# Mutating a nanobody against acyl carrier protein

Our target was acyl carrier protein from Escherichia coli: MVNREIVMDYILSCLQDLVENGVEIKPDSDLVNDLGLESIKVMVLLMMLEDRFDISIPINILLDVKTPAQLMETLLPWLENK

The starting nanobody, numbered sequentially along its chain, was: QVQLVESGGGLVQAGGSLRLSCAASGLDTAEYVMGWFRQAPGKEREFVAAIDWEGDTEYADSVKGRFTISRDNSKNTQYLQMNSLKPEDTAVYYCAAIYEFWNPGGRRNSYWGQGTQVTVSS

The predicted pose of the binder on its target:
Amino acid sequence: MVNREIVMDYILSCLQDLVENGVEIKPDSDLVNDLGLESIKVMVLLMMLEDRFDISIPINILLDVKTPAQLMETLLPWLENK
Amino acid sequence: QVQLVESGGGLVQAGGSLRLSCAASGLDTAEYVMGWFRQAPGKEREFVAAIDWEGDTEYADSVKGRFTISRDNSKNTQYLQMNSLKPEDTAVYYCAAIYEFWNPGGRRNSYWGQGTQVTVSS
């Protein structure tokens, strides 16, 4: 019972605040092409994630992430950084 | 070191206006995405507004048309003008900044203020 579900739920919640109304958000949605997540929104997402989980992640990692599921997988190692 | 200090919060009646300020020290706001977040009691912190170094802005749907983020880099300060306030806007408002340039090695990119209370009475 890792924190995967909590991490995914928070990511989806953050995206709900950043994505336009009426757009469906799924773990396999393309962050850019399906959800319209572009540079300022990506930076806002990073602010929220670093604050919620008290972690530090390089911004360039988000540039390689395409979906919420990939973001969760990328964050998991940083959540165990203790 | 980096410090973000919010001011301008307070009590206001519904329909009223407030202007929040966030003064930065230890960083150059021209190199950061600056933003505002808010947290009501018992709720998660939520995004309100952000402005990047080119002046592009983003707003949460709940505040579009009512709130305006701006910055004055000569004063190293950003602002949130809040108009047509509603009781649902009641929260602690946090200023935040995140560095826009590549940061290898997993170092923290973001900084947060301690918050300022905004209370909107009906």
């Amino acid at each position: 019972m890792v924190n995967r579900e909590i991490v995914m739920d928070y990511i989806l919640s953050c995206l709900q605040d950043l994505v336009e109304n009426g757009v469906e958000i799924k773990p396999d949605s393309d962050l850019v092409n399906d959800l319209g997540l572009e540079s300022i929104k990506v930076m806002v997402l990073l602010m929220m994630l670093e604050d919620r989980f008290d972690i530090s992640i390089p911004i360039n990692i988000l540039l390689d992430v395409k979906t919420p599921a990939q973001l969760m997988e990328t964050l998991l190692p940083w959540l165990e950084n203790k | 070191q980096v410090q973000l200090v919010e001011s301008g919060g307070g009590l206001v009646q519904a329909g009223g206006s407030l202007r929040l300020s966030c003064a930065a020290s230890g960083l150059d706001t021209a190199e950061y995405v600056m933003g505002w977040f808010r947290q009501a009691p018992g709720k998660e912190r939520e995004f309100v507004a952000a402005i990047d170094w080119e002046g592009d802005t983003e707003y949460a749907d709940s505040v579009k048309g009512r709130f305006t983020i701006s910055r004055d880099n000569s004063k190293n300060t950003q602002y949130l003008q809040m108009n047509s306030l509603k009781p649902e806007d009641t929260a602690v408002y946090y200023c935040a900044a995140i560095y826009e340039f590549w940061n290898p090695g997993g170092r923290r990119n973001s900084y947060w203020g301690q918050g300022t209370q905004v209370t909107v009475s009906s």

Every structure and outcome here was computed, and none was confirmed by experiment.

## Glutamate 58 to tyrosine, asparagine 109 to aspartate, serine 110 to threonine

The binder's Glu58, in CDR2, lay against target Ile40 and formed a salt bridge with Lys41. In CDR3, Asn109 and Ser110 both hydrogen-bonded to target Glu50. With these three mutations, predicted binding weakened sharply.

No reliable pose emerged. An aspartate beside Glu50 may have been repelled, but we could not separate the mutations.

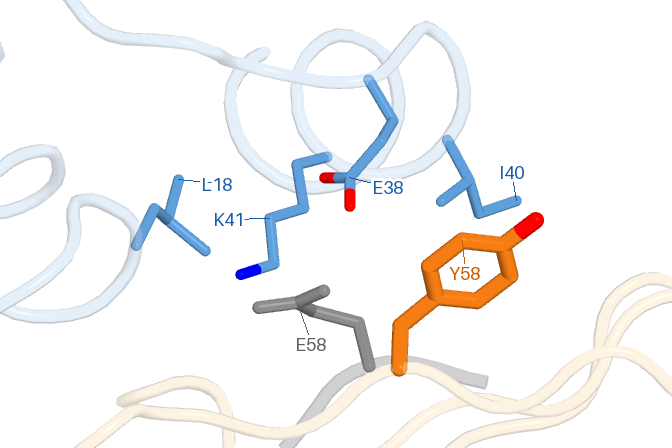
Binder glutamate 58 (gray) to tyrosine (orange), with target Ile40 and Lys41 in blue. In every panel, a dashed line is a polar contact in that particular model; only those that persist from model to model count as bonds in the text.

## Valine 33 to threonine, glutamate 58 to leucine

Val33, in the binder's CDR1, touched target Met43 and Met47, while Glu58 paired with target Lys41. This variant gained predicted affinity and became the baseline.

Thr33 kept both methionine contacts, and Leu58 rested against target Ile40 and Lys41. So the salt bridge appeared dispensable, perhaps because leucine suited Ile40 and the lysine's hydrocarbon stem. A like-charge encounter between binder Glu46 and target Asp17 also disappeared.

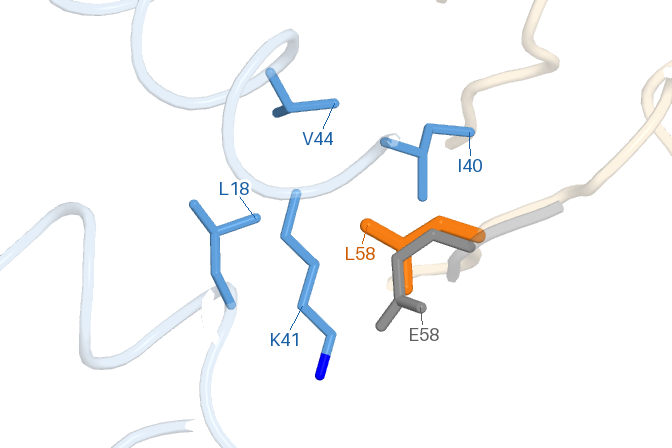
Binder glutamate 58 to leucine, with target Ile40 and Lys41.

## Methionine 34 to leucine, isoleucine 98 to valine, asparagine 109 to tyrosine, serine 110 to threonine

The binder's Ile98, in CDR3, nestled against target Met43, Leu46 and Met47, the last of which Met34 grazed. Asn109 and Ser110 bonded to target Glu50, and Asn109 also to the target's Ile57 backbone. Predicted binding strength was lower than for the baseline.

Val98 no longer reached Leu46, Tyr109 made neither hydrogen bond, and Thr110 kept only its side-chain bond. Those losses plausibly loosened CDR3.

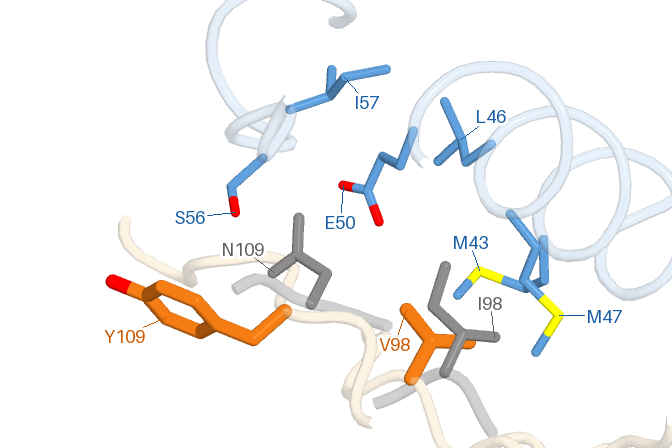
Binder asparagine 109 to tyrosine and isoleucine 98 to valine, with target Leu46, Glu50 and Ile57.

## Tryptophan 102 to tyrosine, glycine 106 to valine, arginine 108 to lysine, serine 110 to threonine

All four sat in the binder's CDR3. Trp102 had no lasting contact, Gly106 brushed target Ser56, and Arg108 and Ser110 bonded to target Glu50, with Arg108 also bridging to target Asp54. The mutations seemed to enhance predicted affinity, and all were carried forward.

Tyr102 now met target Pro58. Thr110 kept serine's hydrogen bonds and added packing against target Met47 and Glu50, as an extra methyl group might allow. Together these gains apparently outweighed the loss of arginine's bonds.

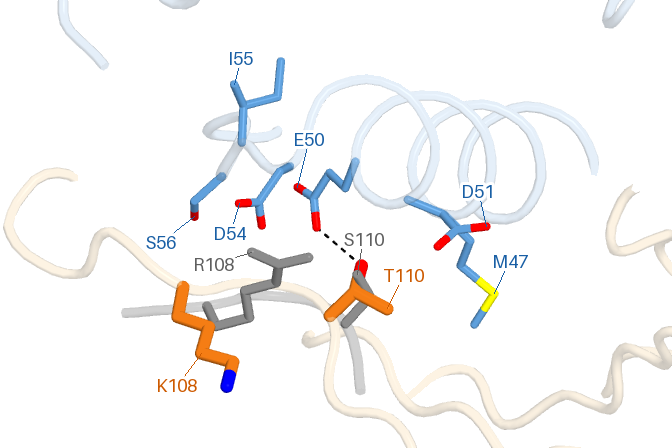
Binder arginine 108 to lysine and serine 110 to threonine, with target Met47, Glu50 and Asp54.

## Aspartate 56 to serine, isoleucine 98 to valine, arginine 107 to glutamate

The binder's Asp56 skimmed target Ile40, Ile98 covered target Met43, Leu46 and Met47, and Arg107's backbone bonded to target Ser56. This variant was predicted to associate less readily than the baseline.

All those contacts survived, so they did not explain the decline.

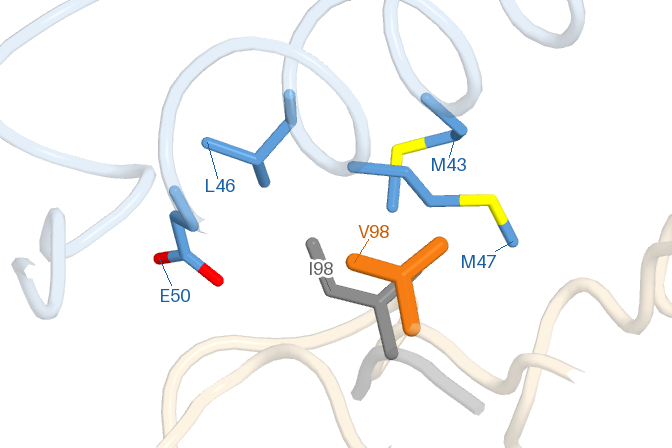
Binder isoleucine 98 to valine, with target Met43, Leu46 and Met47.

## Glutamate 100 to aspartate, tyrosine 102 to histidine, arginine 107 to tryptophan, threonine 110 to lysine

In order, these CDR3 residues contacted the target's Met43, Pro58, Ser56 and Glu50. The predicted outcome was a loss of affinity.

Lys110 formed a salt bridge with Glu50, and Trp107 spread over target residues 56 to 58. But the pose shifted, Asp100 and His102 disengaged, and binder Asn109 lost its hydrogen bonds. Attractive new contacts seemingly came at the expense of the overall fit.

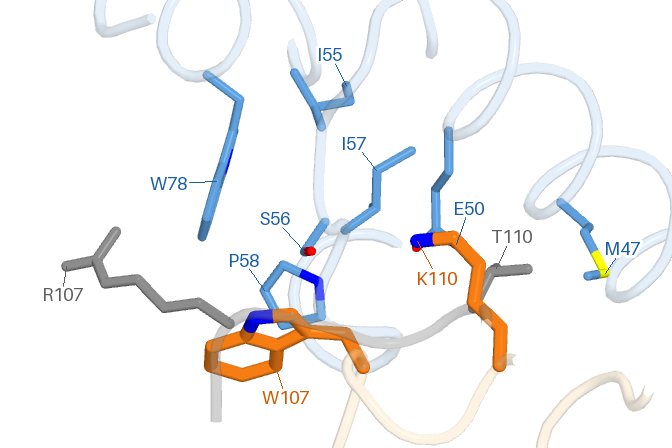
Binder threonine 110 to lysine and arginine 107 to tryptophan, with target Glu50, Ser56 and Pro58.

## Isoleucine 51 to glutamine, tyrosine 102 to asparagine, arginine 107 to lysine, threonine 110 to asparagine

The binder's Ile51 scarcely reached target Ile40, while Tyr102, Arg107 and Thr110 engaged target Pro58, Ser56 and Glu50, respectively. With these mutations, modelled binding weakened.

Asn102 and Lys107 found no stable partner, Asn110 lacked threonine's backbone bond, and binder Asn109 let go of Glu50. The loop had probably lost too many attachments.

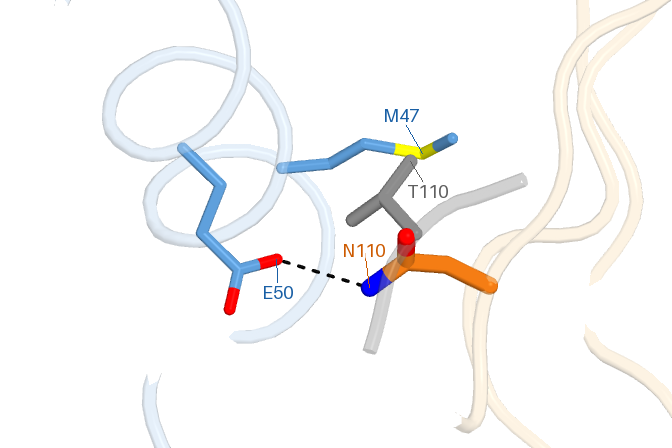
Binder threonine 110 to asparagine, with target Met47 and Glu50.

## Threonine 33 to tyrosine, aspartate 52 to glutamine

Here the binder's Thr33 sat against target Met43, and Asp52, in CDR2, against target Ile40. The variant lost predicted affinity.

Tyr33 reached both target residues, but Gln52 only brushed Ile40, and binder Ala96 left target Met47. Larger side chains may have disturbed a close fit.

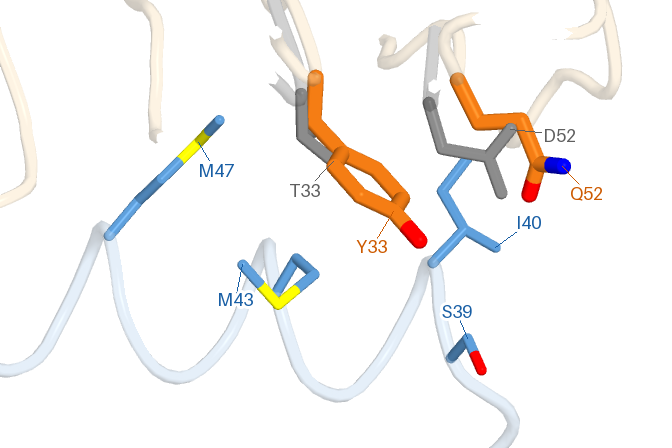
Binder threonine 33 to tyrosine and aspartate 52 to glutamine, with target Ile40 and Met43.

## Threonine 33 to valine, alanine 97 to glycine, threonine 110 to serine

Two of these mutations restored starting residues. The binder's Thr33 touched target Met43, Ala97 grazed target Met47, and Thr110 held target Met47 and Glu50. Computed binding strength fell below the baseline's.

The pose moved, and Ser110 retained only the Met47 contact. Serine had bonded to Glu50 in earlier designs, so added flexibility from Gly97 may have contributed.

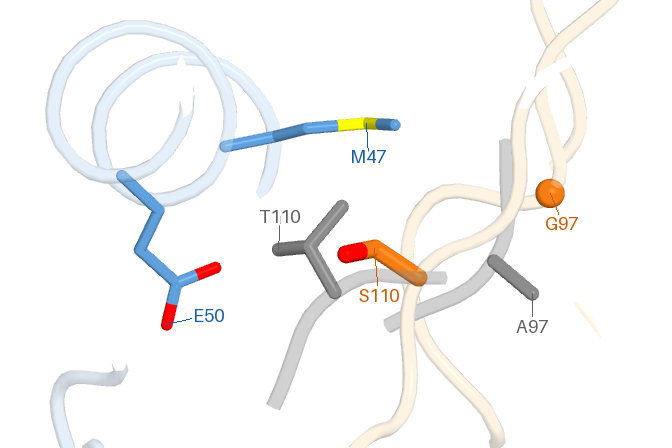
Binder threonine 110 to serine and alanine 97 to glycine, with target Met47 and Glu50.

## Glycine 35 to arginine, leucine 58 to phenylalanine, isoleucine 98 to glycine

The binder's Gly35 lay just within reach of target Met47, Leu58 covered target Ile40 and Lys41, and Ile98 met target Met43, Leu46 and Met47. The mutations seemed to diminish predicted affinity greatly.

Without a trustworthy pose, we could only speculate: glycine removed a central hydrophobic side chain, while arginine brought bulk and charge toward the same greasy patch.

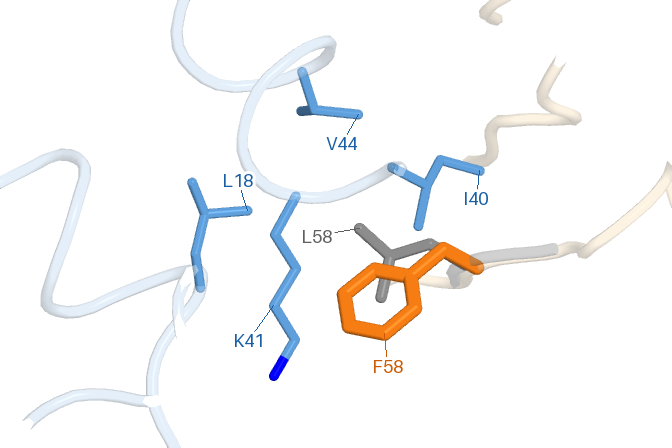
Binder leucine 58 to phenylalanine, overlaid on the baseline pose, with target Ile40 and Lys41.

## Isoleucine 98 to tyrosine, tyrosine 102 to glutamine, proline 104 to tyrosine, asparagine 109 to histidine

In CDR3, Ile98 occupied that hydrophobic patch, Tyr102 touched target Pro58, and Pro104 had no consistent partner. Asn109 bonded to target Glu50 and Ile57. In the prediction, this variant associated less readily than the baseline.

Tyr98 kept isoleucine's partners, and Gln102 bonded to target Asn60. His109, however, lost both hydrogen bonds, and binder Ala96 slipped off target Met47. Either loss could have mattered.

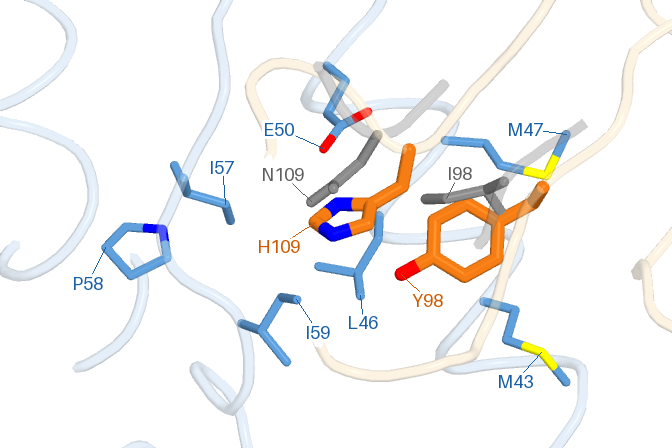
Binder isoleucine 98 to tyrosine and asparagine 109 to histidine, with target Met47, Glu50 and Ile57.

## Leucine 58 to isoleucine, tyrosine 102 to leucine, threonine 110 to phenylalanine

The binder's Leu58 leaned on target Ile40 and Lys41, Tyr102 on target Pro58, and Thr110 on target Met47 and Glu50. The predicted outcome was a large loss of affinity.

Ile58 kept the same partners, and Leu102 moved to target Ile59 and Asn60. Phe110 lay against target Glu50 and Asp51, and neither it nor binder Asn109 hydrogen-bonded to Glu50. Covering carboxylates with a nonpolar ring was a likely cost.

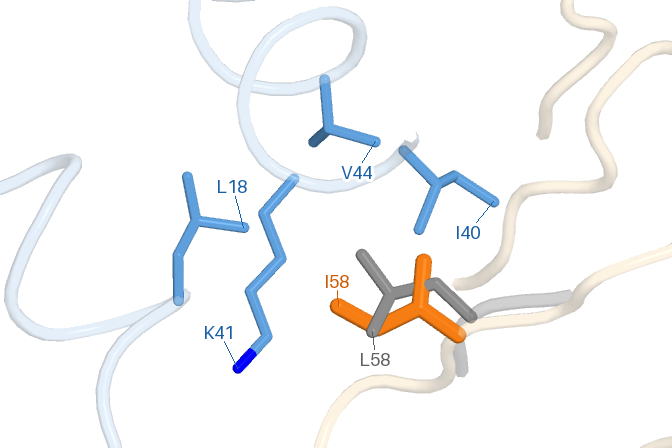
Binder leucine 58 to isoleucine, with target Ile40 and Lys41.

## Isoleucine 98 to methionine, tyrosine 102 to phenylalanine

Again, the binder's Ile98 touched target Met43, Leu46 and Met47, and Tyr102 touched target Pro58. With this pair of mutations, predicted binding weakened.

Met98 kept all three partners, but Phe102 shifted to target Asn60, and binder Ala96 lost Met47. Isoleucine's branched shape or tyrosine's hydroxyl may have helped seat the loop.

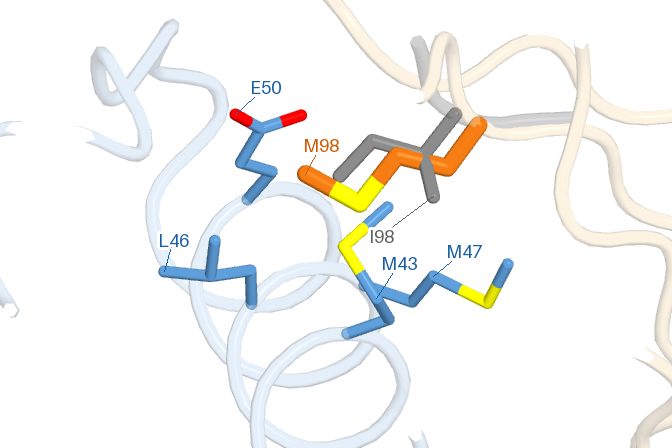
Binder isoleucine 98 to methionine, with target Met43, Leu46 and Met47.

## Methionine 34 to leucine, leucine 58 to aspartate, glutamate 100 to phenylalanine

The binder's Met34 skimmed target Met47, Leu58 contacted target Ile40 and Lys41, and Glu100 rested on target Met43. This variant showed a steep drop in predicted affinity.

Asp58 restored a salt bridge to Lys41, and Phe100 kept Met43, yet binder Phe47 and Tyr102 lost target Met48 and Pro58, respectively. As with the original glutamate, an acid beside Ile40 may have been a poor trade for leucine.

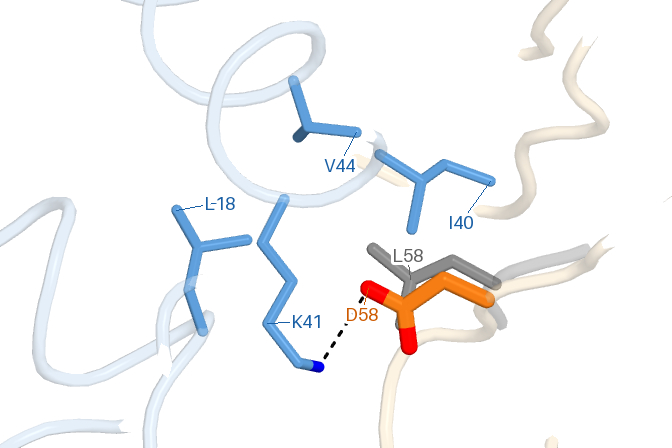
Binder leucine 58 to aspartate, with target Ile40 and Lys41.

## Aspartate 52 to valine, tyrosine 102 to valine, asparagine 109 to tryptophan

The binder's Asp52 touched target Ile40, Tyr102 met target Pro58, and Asn109 linked target Glu50 and Ile57. Expected binding strength was far lower than for the baseline.

The variant could not be placed with confidence. Tryptophan was perhaps too large for asparagine's polar niche, though the valines could also have hurt.

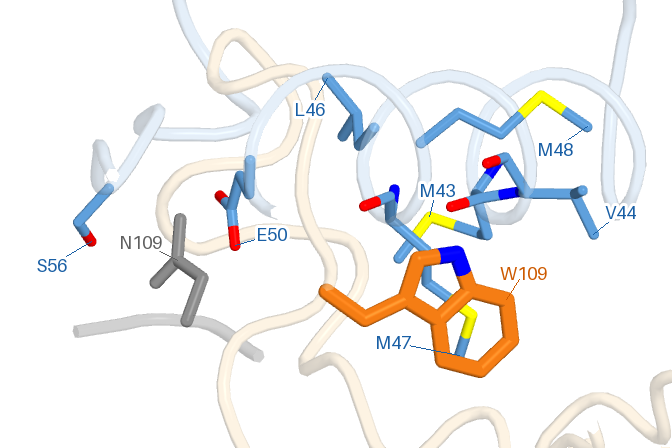
Binder asparagine 109 to tryptophan, overlaid on the baseline pose, with target Leu46, Met47 and Glu50.

## Aspartate 52 to serine, aspartate 56 to lysine, phenylalanine 101 to histidine

In the binder's CDR2, Asp52 pressed on target Ile40 and Asp56 grazed it. Phe101, in CDR3, made no sustained contact. The mutations seemed to enhance predicted affinity, and all three were kept.

Ser52 stayed on Ile40, while Lys56 lay against it and formed a salt bridge with target Glu38. Replacing two acids near that glutamate probably improved the charge match. His101 remained unengaged, but CDR3 rearranged: Tyr102 traded target Pro58 for Leu63, Val106 gained a backbone bond with target Ile59, and Asn109 released target Glu50.

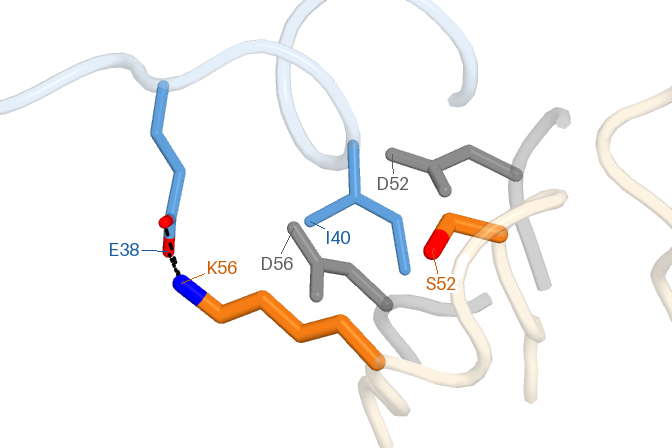
Binder aspartate 56 to lysine and aspartate 52 to serine, with target Glu38 and Ile40.

## What this target wanted from a binder

That variant was the best overall, with predicted binding far better than at the start. It carried Thr33, Ser52, Lys56, Leu58, His101, Tyr102, Val106, Lys108 and Thr110.

Its sequence was: QVQLVESGGGLVQAGGSLRLSCAASGLDTAEYTMGWFRQAPGKEREFVAAISWEGKTLYADSVKGRFTISRDNSKNTQYLQMNSLKPEDTAVYYCAAIYEHYNPGVRKNTYWGQGTQVTVSS

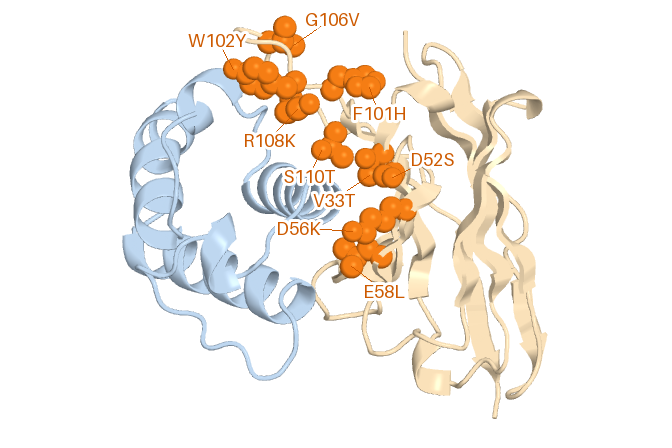
The final complex, with the target pale blue, the binder pale orange and the mutated side chains as orange spheres.

Because mutations came in groups, each position's preference remained an inference. At the centre, the predictions favored hydrophobic cover for the target helix bearing Met43, Val44, Leu46, Met47 and Met48. The binder supplied it through Ile98 and framework Phe37 and Phe47, helped by the small Thr33 and Ala96.

Around target Ile40, they favored a small binder residue at 52, leucine at 58, and lysine at 56 facing target Glu38. At the helix's acidic end, they favored binder Thr110 hydrogen-bonding to target Glu50, with framework Arg45 pairing with target Asp51. Along the target loop from Ser56 to Ile59, they favored backbone bonds from binder residues 106 to 108, and tyrosine at 102.

The predictions disfavored variants with an acid or aromatic ring at binder position 58, bulk at 110, or any tested replacement for Ile98 or Asn109, although Asn109's bond to Glu50 appeared expendable. Nor did they reward a new salt bridge when the surrounding packing and hydrogen bonds suffered.